Designing a nanobody against an Enterococcus ABC transporter substrate-binding protein

The nanobody covers a surface of helices, strands and loops on its target, an ABC transporter substrate-binding protein from Enterococcus. Aromatic and aliphatic side chains lie there among polar groups.

Target sequence, possibly a single domain: MLLEQSDKKLNRGVFLKRTWGKNLTILMLGIIITGCGEKSQETAKETKAYTFAVSTTVQSLDPKLAIDPTSQLVLNNVMEGLYKLNAKGEIVPGGANGLPEISKDGLKYVIRLRKDAMWSNGTPVVADDYVYSWKRTLSNQDSPNIGFFESIKNGKEIISGTMKPDKLGVYAKDKNTLVINLSTPIPYFTSMLINTAFFPQKQEVVEKEGDRYGTNSDSVIYNGPYIGVHGT

Starting nanobody sequence: QVQLQESGGGLVQPGGSLRLSCAASGSLSKFTWFGWYRQAPGKQRELVAAIELIPSSNYADSVKGRFTISRDNAKNTVYLQMNSLKPEDTAVYYCTAYSATSNREYWGQGTQVTVSS

The two are predicted to dock like this:
Amino acid sequence: MLLEQSDKKLNRGVFLKRTWGKNLTILMLGIIITGCGEKSQETAKETKAYTFAVSTTVQSLDPKLAIDPTSQLVLNNVMEGLYKLNAKGEIVPGGANGLPEISKDGLKYVIRLRKDAMWSNGTPVVADDYVYSWKRTLSNQDSPNIGFFESIKNGKEIISGTMKPDKLGVYAKDKNTLVINLSTPIPYFTSMLINTAFFPQKQEVVEKEGDRYGTNSDSVIYNGPYIGVHGT
Amino acid sequence: QVQLQESGGGLVQPGGSLRLSCAASGSLSKFTWFGWYRQAPGKQRELVAAIELIPSSNYADSVKGRFTISRDNAKNTVYLQMNSLKPEDTAVYYCTAYSATSNREYWGQGTQVTVSS
């Protein structure tokens, strides 16, 4: 697997002209976003596009379905959950604004969201995007990710089919406050939240795309540091 | 097939110290949480120390200030330093780890710690 780290260091036009001829870069990248990158200023034009090799094809960009390492790698670059791993392997806030507030019995988590988190269409990422996502996963009994929700209040009953997914113990207190009730104390629950299964989803987009959702780069909306331009 | 193997248990006098080690058969980087549990005869299993990759550690009140959890990624090992040991610290100690990728807990076989004069 090949990952090129940089949000700015690529001098696209000049480099590719030497290697590939002038037009290949434009056709292959799809979208070239010029931004303030590296201080290296070979030319005035910079790009924020990454190209990286993966060992297998991406199976799905739908957090409800994605379990393979390649799909999770892509999801971790183009989307973001409440918490994430930094480059040092430490758990840090992603969409959350700080660590969870946890009740003394360990059963209630209150998580405040960053107010500046945005979807790629410019709308804010809100608490209901998480609530919708998690309940949507449990609405499909064949989802490989339903087990992540077992310890959330009513999760076992929903998985067994004796309760409807709308009863899952998660709700938006307001646009920027997520409340999670657990059925038992789970000392590693914050660590659990870094999995792609807990990523937010925009209900409007999921319903618009229907069965296409997550099957290619054009069928999802992004809340992470990158967007997909050629993913299928 | 991740395996956790504890070592460093044994008999120690009150006020003494032990250092438990938990060696993982694979990289620690796949785990986002580590814990030490203990179970004394006739008692329920108790979480005594935990460490997440958030730079914080948690301890049961009964061991705060006496026990310290740490990890060494280069050695794929998690440690429990136990100082000022008391007879009530006598138990089987288990190393545990959680993987967010697989949503699984892993447990060692346990190591006996006996604090007796």
């Amino acid at each position: 697997m090949l990952l090129e780290q940089s949000d700015k260091k690529l001098n696209r036009g000049v480099f590719l002209k030497r290697t590939w001829g002038k037009n290949l870069t434009i056709l292959m990248l799809g979208i070239i976003i010029t931004g303030c990158g590296e201080k290296s200023q070979e030319t005035a034009k910079e790009t924020k596009a990454y190209t990286f090799a993966v060992s297998t094809t991406v199976q799905s960009l739908d957090p409800k379905l994605a379990i393979d390492p390649t799909s999770q790698l892509v999801l971790n670059n183009v989307m973001e959950g409440l918490y994430k791993l930094n480059a040092k392997g430490e758990i840090v806030p992603g969409g959350a604004n700080g660590l969870p507030e946890i009740s003394k019995d360990g059963l209630k988590y209150v998580i405040r969201l960053r107010k500046d988190a945005m979807w790629s269409n410019g709308t804010p990422v809100v608490a209901d995007d998480y609530v919708y996502s998690w309940k949507r996963t449990l609405s499909n009994q064949d989802s490989p990710n339903i087990g992540f929700f077992e310890s959330i209040k009513n999760g076992k009953e929903i998985i067994s089919g004796t309760m409807k997914p709308d009863k899952l113990g998660v709700y938006a207190k307001d646009k920027n406050t997520l409340v999670i009730n657990l059925s038992t104390p789970i000392p590693y629950f914050t660590s659990m939240l870094i999995n792609t299964a807990f990523f937010p989803q925009k209900q409007e987009v999921v319903e618009k795309e229907g069965d296409r959702y997550g099957t290619n780069s054009d069928s999802v909306i992004y809340n992470g540091p990158y967007i997909g331009v050629h993913g299928t | 097939q991740v395996q956790l193997q504890e070592s460093g248990g044994g008999l120690v006098q009150p006020g003494g110290s032990l250092r438990l080690s938990c060696a993982a058969s694979g990289s620690l980087s796949k785990f986002t949480w580590f814990g030490w549990y203990r179970q004394a005869p006739g008692k329920q299993r108790e979480l005594v120390a935990a460490i997440e990759l958030i730079p914080s550690s948690n301890y049961a009140d009964s061991v705060k200030g006496r026990f310290t959890i740490s990890r060494d990624n280069a050695k794929n090992t998690v440690y429990l330093q136990m100082n000022s040991l008391k007879p009530e610290d006598t138990a089987v100690y288990y190393c545990t780890a959680y993987s967010a990728t697989s949503n699984r807990e892993y447990w060692g076989q346990g190591t006996q710690v006996t604090v007796s004069s």

Residues are numbered sequentially along each chain, without an antibody scheme. All structures and outcomes are computed rather than measured, so every statement about binding is a prediction.

Initially, the binder's Thr32 and Glu52 hydrogen-bond to target Ser191, while its Trp33, Leu47, Tyr98 and Glu105 gather around target Pro187 and Tyr188. Each variant is made from, and compared with, the baseline, meaning the best design so far. All substitutions are in the binder, whose variable loops are CDR1, CDR2 and CDR3.

1. Problem: What follows from changing threonine 32 to leucine in CDR1 and glutamate 105 to tyrosine in CDR3? Solution: This variant is a far poorer predicted binder. The original side chains hydrogen-bond to target Ser191 and Tyr188, respectively. The variant cannot be placed reliably on the target, so its contacts are unknown and neither substitution can be blamed alone.

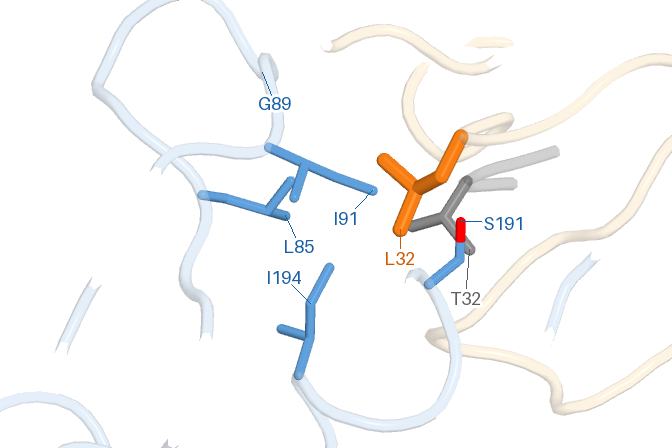
Threonine 32 to leucine, with the old side chain gray, the new one orange, and target residues including Ser191 and Ile194 blue. Dashes in these pictures mark polar contacts in a single prediction; the text goes by what most predictions agree on, which may be fewer bonds.

2. Problem: How does changing threonine 101 to tryptophan in CDR3 fare? Solution: It gives a better predicted binder and becomes the baseline. Threonine only grazes target Gln72 and Asn195, whereas tryptophan lies against target Leu85 and Ile194. Covering these nonpolar side chains with a broad ring probably outweighs the losses elsewhere, which include the hydrogen bond from binder Trp33 to the backbone of target Pro187.

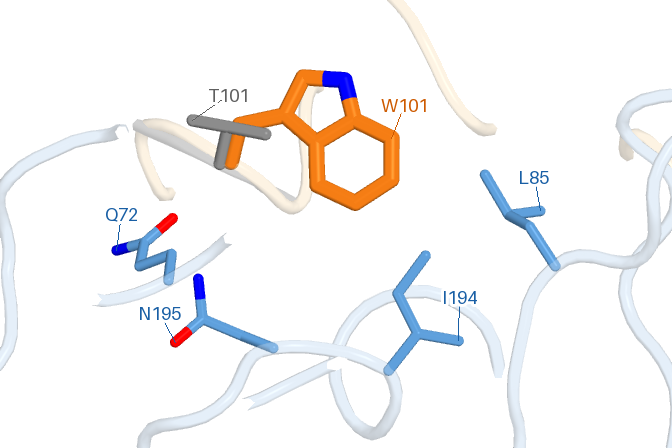
Threonine 101 to tryptophan, with target Gln72, Leu85, Ile194 and Asn195.

3. Problem: What happens when CDR3 changes tyrosine 98 to asparagine and alanine 100 to phenylalanine? Solution: A far poorer predicted binder results. In the baseline, the tyrosine rests against target Tyr188 and Met192, and the alanine touches target Ile194 while its backbone hydrogen-bonds to target Asn195. No dependable arrangement emerges for the variant. Lost aromatic contact, crowding or both could be responsible.

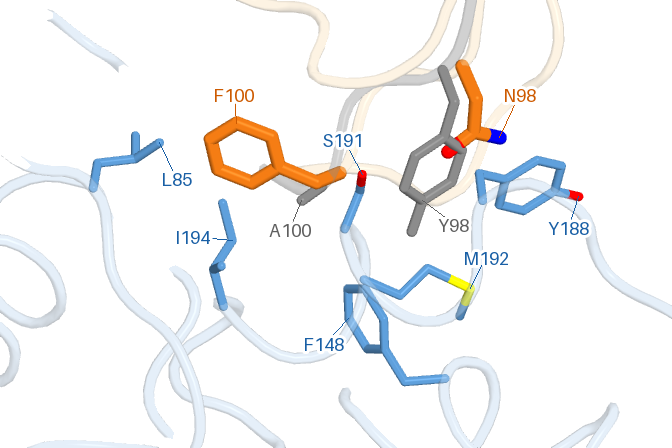
Tyrosine 98 to asparagine and alanine 100 to phenylalanine, with target Tyr188, Met192 and Ile194.

4. Problem: What about tyrosine 98 to lysine alone? Solution: The variant is a far poorer predicted binder, and its position on the target is uncertain. A flexible, charged side chain is probably a poor replacement for the ring that meets target Tyr188 and Met192.

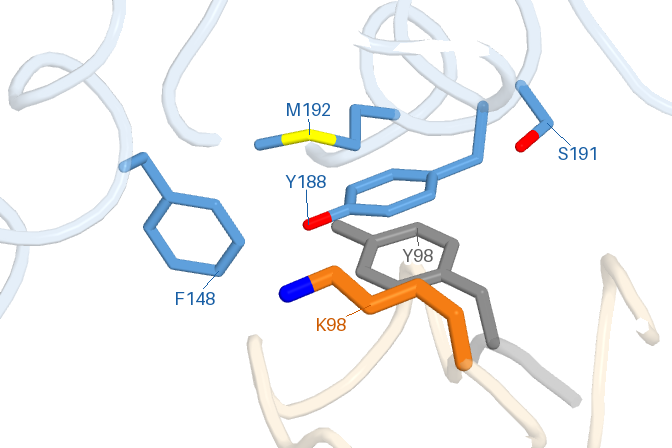
Tyrosine 98 to lysine, with target Phe148, Tyr188 and Met192.

5. Problem: How does threonine 32 to valine fare together with isoleucine 54 to alanine in CDR2? Solution: Predicted binding is about the same, and the baseline stays. Valine cannot keep threonine's side-chain hydrogen bond to target Ser191, but touches Ser191 and Ile194. Alanine largely gives up contact with target Ile91. Elsewhere, binder Glu52 gains a hydrogen bond to target Ser191 and binder Glu105 loses its bond to target Tyr188, so gains and losses may cancel.

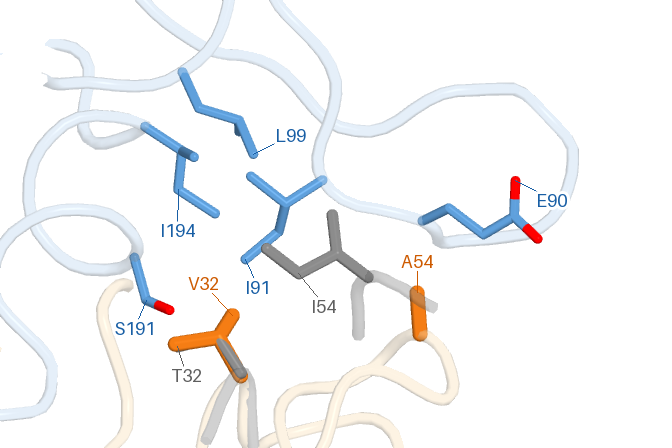
Threonine 32 to valine and isoleucine 54 to alanine, with target Ile91, Ser191 and Ile194.

6. Problem: What is the effect of alanine 100 to valine? Solution: It makes a poorer predicted binder. Valine keeps the backbone hydrogen bond to target Asn195 but leans on Met192 and Asn195 instead of Ile194. Binder Trp101 also loses contact with target Ile194, suggesting that the added bulk shifts the loop.

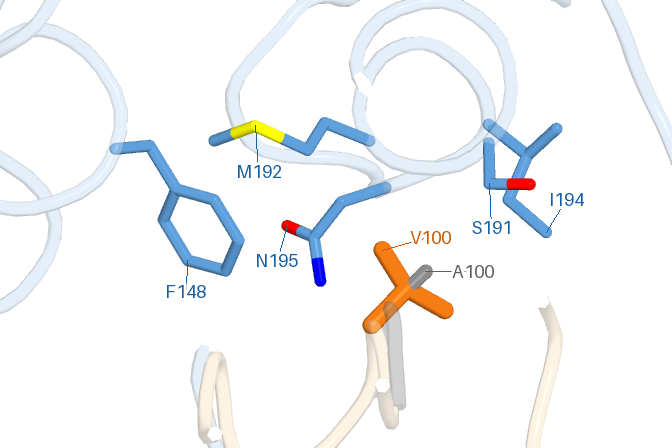
Alanine 100 to valine, with target Met192, Ile194 and Asn195.

7. Problem: What does changing tryptophan 101 to glutamate do? Solution: The result is a poorer predicted binder. Glutamate scarcely reaches target Asn195, and the ring's contacts with target Leu85 and Ile194 disappear. Hydrogen bonds gained by binder Thr32, Trp33 and Glu52 do not compensate, which suggests that nonpolar coverage matters here.

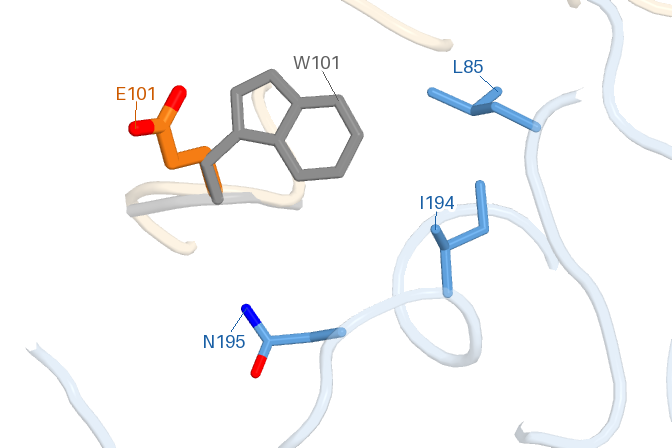
Tryptophan 101 to glutamate, with target Leu85, Ile194 and Asn195.

8. Problem: How does alanine 100 to glutamate fare alongside tryptophan 101 to tyrosine? Solution: Together they give a far poorer predicted binder. Glutamate keeps alanine's contacts and adds a hydrogen bond to target Asn195, but tyrosine leaves target Leu85 and Ile194 and only brushes Gln72 and Asn195. The cost may come from that lost packing, from a charge beside a nonpolar surface, or from both.

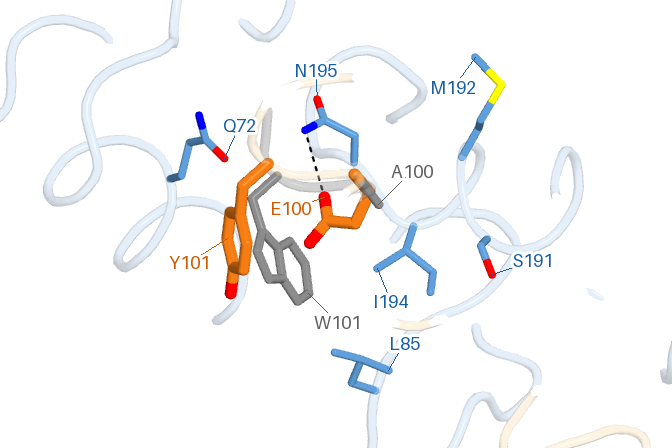
Alanine 100 to glutamate and tryptophan 101 to tyrosine, with target Leu85, Ile194 and Asn195.

9. Problem: What follows from tryptophan 33 to glutamate in CDR1 plus glutamate 105 to glutamine? Solution: This is a far poorer predicted binder. In the baseline, the tryptophan covers target Pro187 and Tyr188, and binder Glu105 touches and hydrogen-bonds to that same tyrosine. The variant yields no trustworthy complex. Losing the large ring is a plausible cause, though the pair does not isolate it.

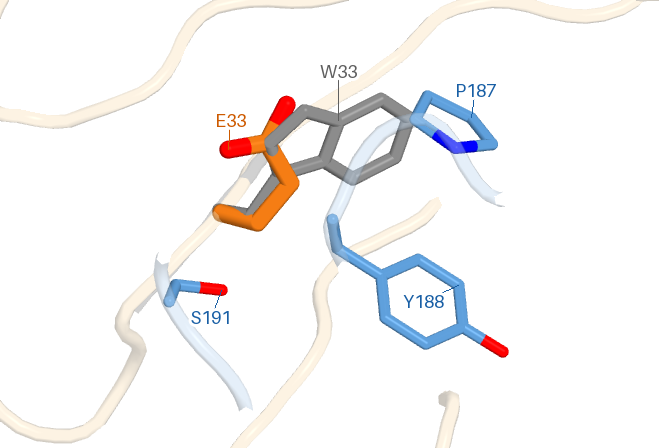
Tryptophan 33 to glutamate, with target Pro187, Tyr188 and Ser191.

10. Problem: What happens when CDR2 changes leucine 53 to glycine and isoleucine 54 to alanine? Solution: The variant is a better predicted binder, and both substitutions join the baseline. Leucine's contacts with target Leu85, Gly89 and Glu90 and isoleucine's with target Ile91 mostly vanish. However, binder Glu52 now meets target Ile91 and hydrogen-bonds to the backbone of target Ser191, while the backbone of binder Thr32 regains its bond to that serine. Smaller residues may let their neighbors settle closer.

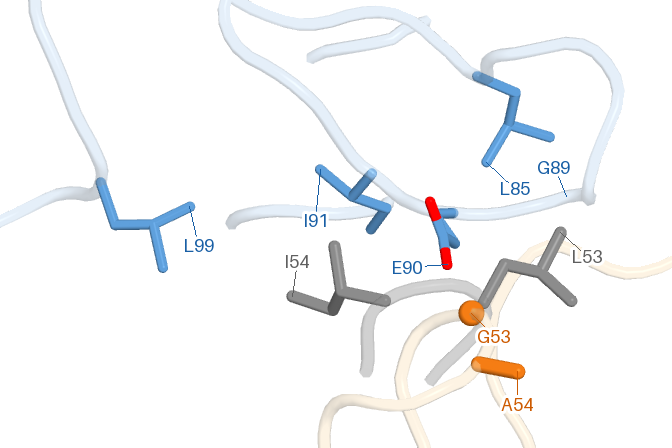
Leucine 53 to glycine and isoleucine 54 to alanine, with target Gly89, Glu90 and Ile91.

11. Problem: How does alanine 100 to isoleucine compare with the baseline? Solution: It produces a far poorer predicted binder. Isoleucine reaches target Leu85 and Ser191 as well as Ile194, but loses the backbone hydrogen bond to target Asn195. Binder Thr32 and Trp101 both lose contact with target Ile194. As with valine, extra bulk appears to disturb the surrounding fit.

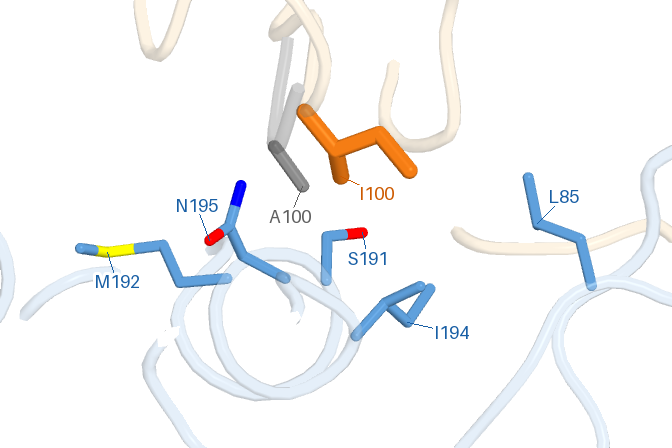
Alanine 100 to isoleucine, with target Leu85, Ser191, Ile194 and Asn195.

12. Problem: What is the effect of tyrosine 98 to phenylalanine? Solution: Phenylalanine makes a poorer predicted binder. Either ring sits against target Tyr188 and Met192, so the contacts do not explain why removing the hydroxyl group matters.

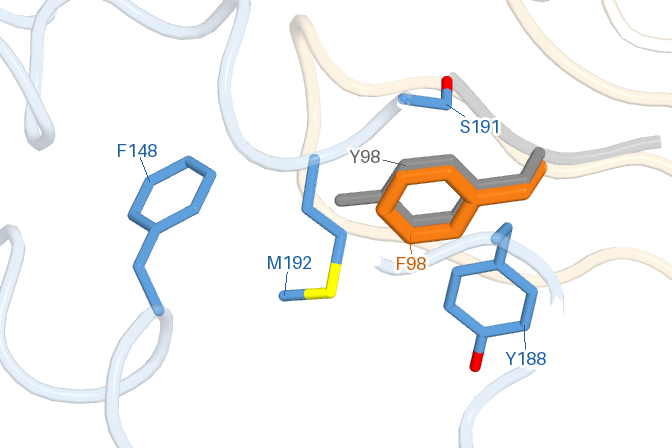
Tyrosine 98 to phenylalanine, with target Tyr188 and Met192.

13. Problem: What does asparagine 103 to glutamate in CDR3 do? Solution: It leaves the nanobody a far poorer predicted binder. Glutamate keeps the contact with target Phe148 and adds a hydrogen bond to target Asn195, but the backbone of binder Ala100 loses its own bond to that residue, among other shifts. The longer, charged side chain may compete with a more useful interaction.

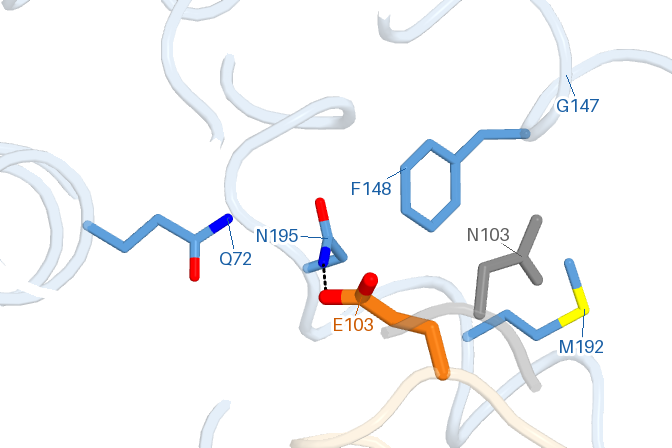
Asparagine 103 to glutamate, with target Phe148 and Asn195.

14. Problem: How does proline 55 to serine in CDR2 fare with glutamate 105 to leucine? Solution: A better predicted binder emerges, and both substitutions enter the baseline. Serine, like proline, hardly meets target Glu90. Leucine stays against target Tyr188 without glutamate's hydrogen bond. Binder Ala54 gains a backbone-to-backbone hydrogen bond with target Gly89, although binder Thr32 and Trp101 lose contact with target Ile194. A more flexible CDR2, a nonpolar partner for Tyr188, or both may account for the gain.

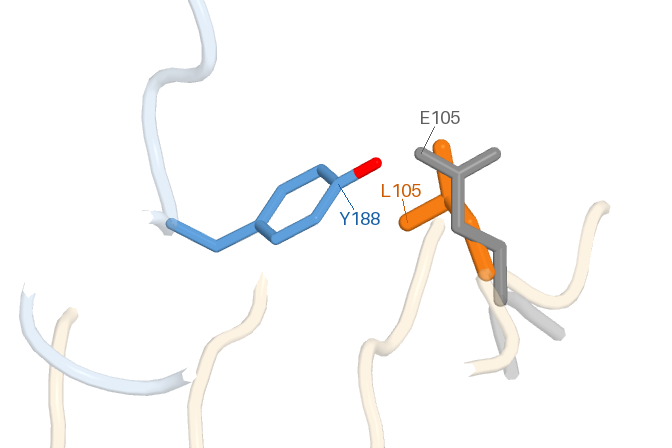
Glutamate 105 to leucine, with target Tyr188.

15. Problem: What happens with threonine 32 to valine on its own? Solution: The variant is a comparable predicted binder and is not carried forward. Valine trades the hydrogen bond to target Ser191 for contacts with target Leu85, Ser191 and Ile194. Binder Glu52 and Asn103 gain hydrogen bonds to target Ser191 and the backbone of target Gly147, respectively, which may help balance the exchange.

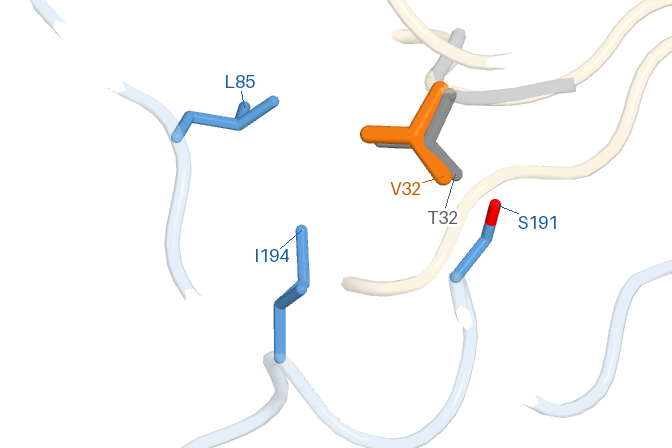
Threonine 32 to valine, with target Leu85, Ser191 and Ile194.

The best design overall is variant 14, a far better predicted binder than the starting nanobody, with a confidently modeled interface. It carries threonine 101 to tryptophan, leucine 53 to glycine, isoleucine 54 to alanine, proline 55 to serine and glutamate 105 to leucine.

Final sequence: QVQLQESGGGLVQPGGSLRLSCAASGSLSKFTWFGWYRQAPGKQRELVAAIEGASSSNYADSVKGRFTISRDNAKNTVYLQMNSLKPEDTAVYYCTAYSAWSNRLYWGQGTQVTVSS

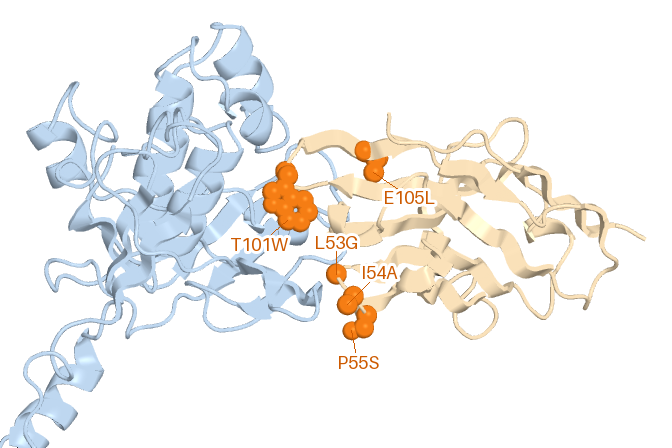
The final complex, with the target pale blue, the binder pale orange and side chains that differ from the start as orange spheres.

The predictions favor a binder that lays aromatic side chains on this target's nonpolar patches: Tyr98 against target Tyr188 and Met192, Trp101 against target Leu85, and probably Trp33 against target Pro187 and Tyr188. Around them, the binder's framework Leu47 meets target Pro187, its Asn103 meets target Phe148, and its Thr32 and Glu52 hydrogen-bond to target Ser191, though valine serves about equally at position 32.

They also favor small residues where the binder's backbone approaches the target, most clearly Ala100 beside target Asn195. Binder Gly53 with Ala54, near target Gly89, and binder Ser55 with Leu105 are each supported only as a pair. The changes to avoid in the binder are enlarging Ala100, replacing Tyr98 even with phenylalanine, and placing glutamate at 101 or 103. An added contact or hydrogen bond does not by itself improve predicted binding, so each substitution is best judged along with what its neighbors gain or lose.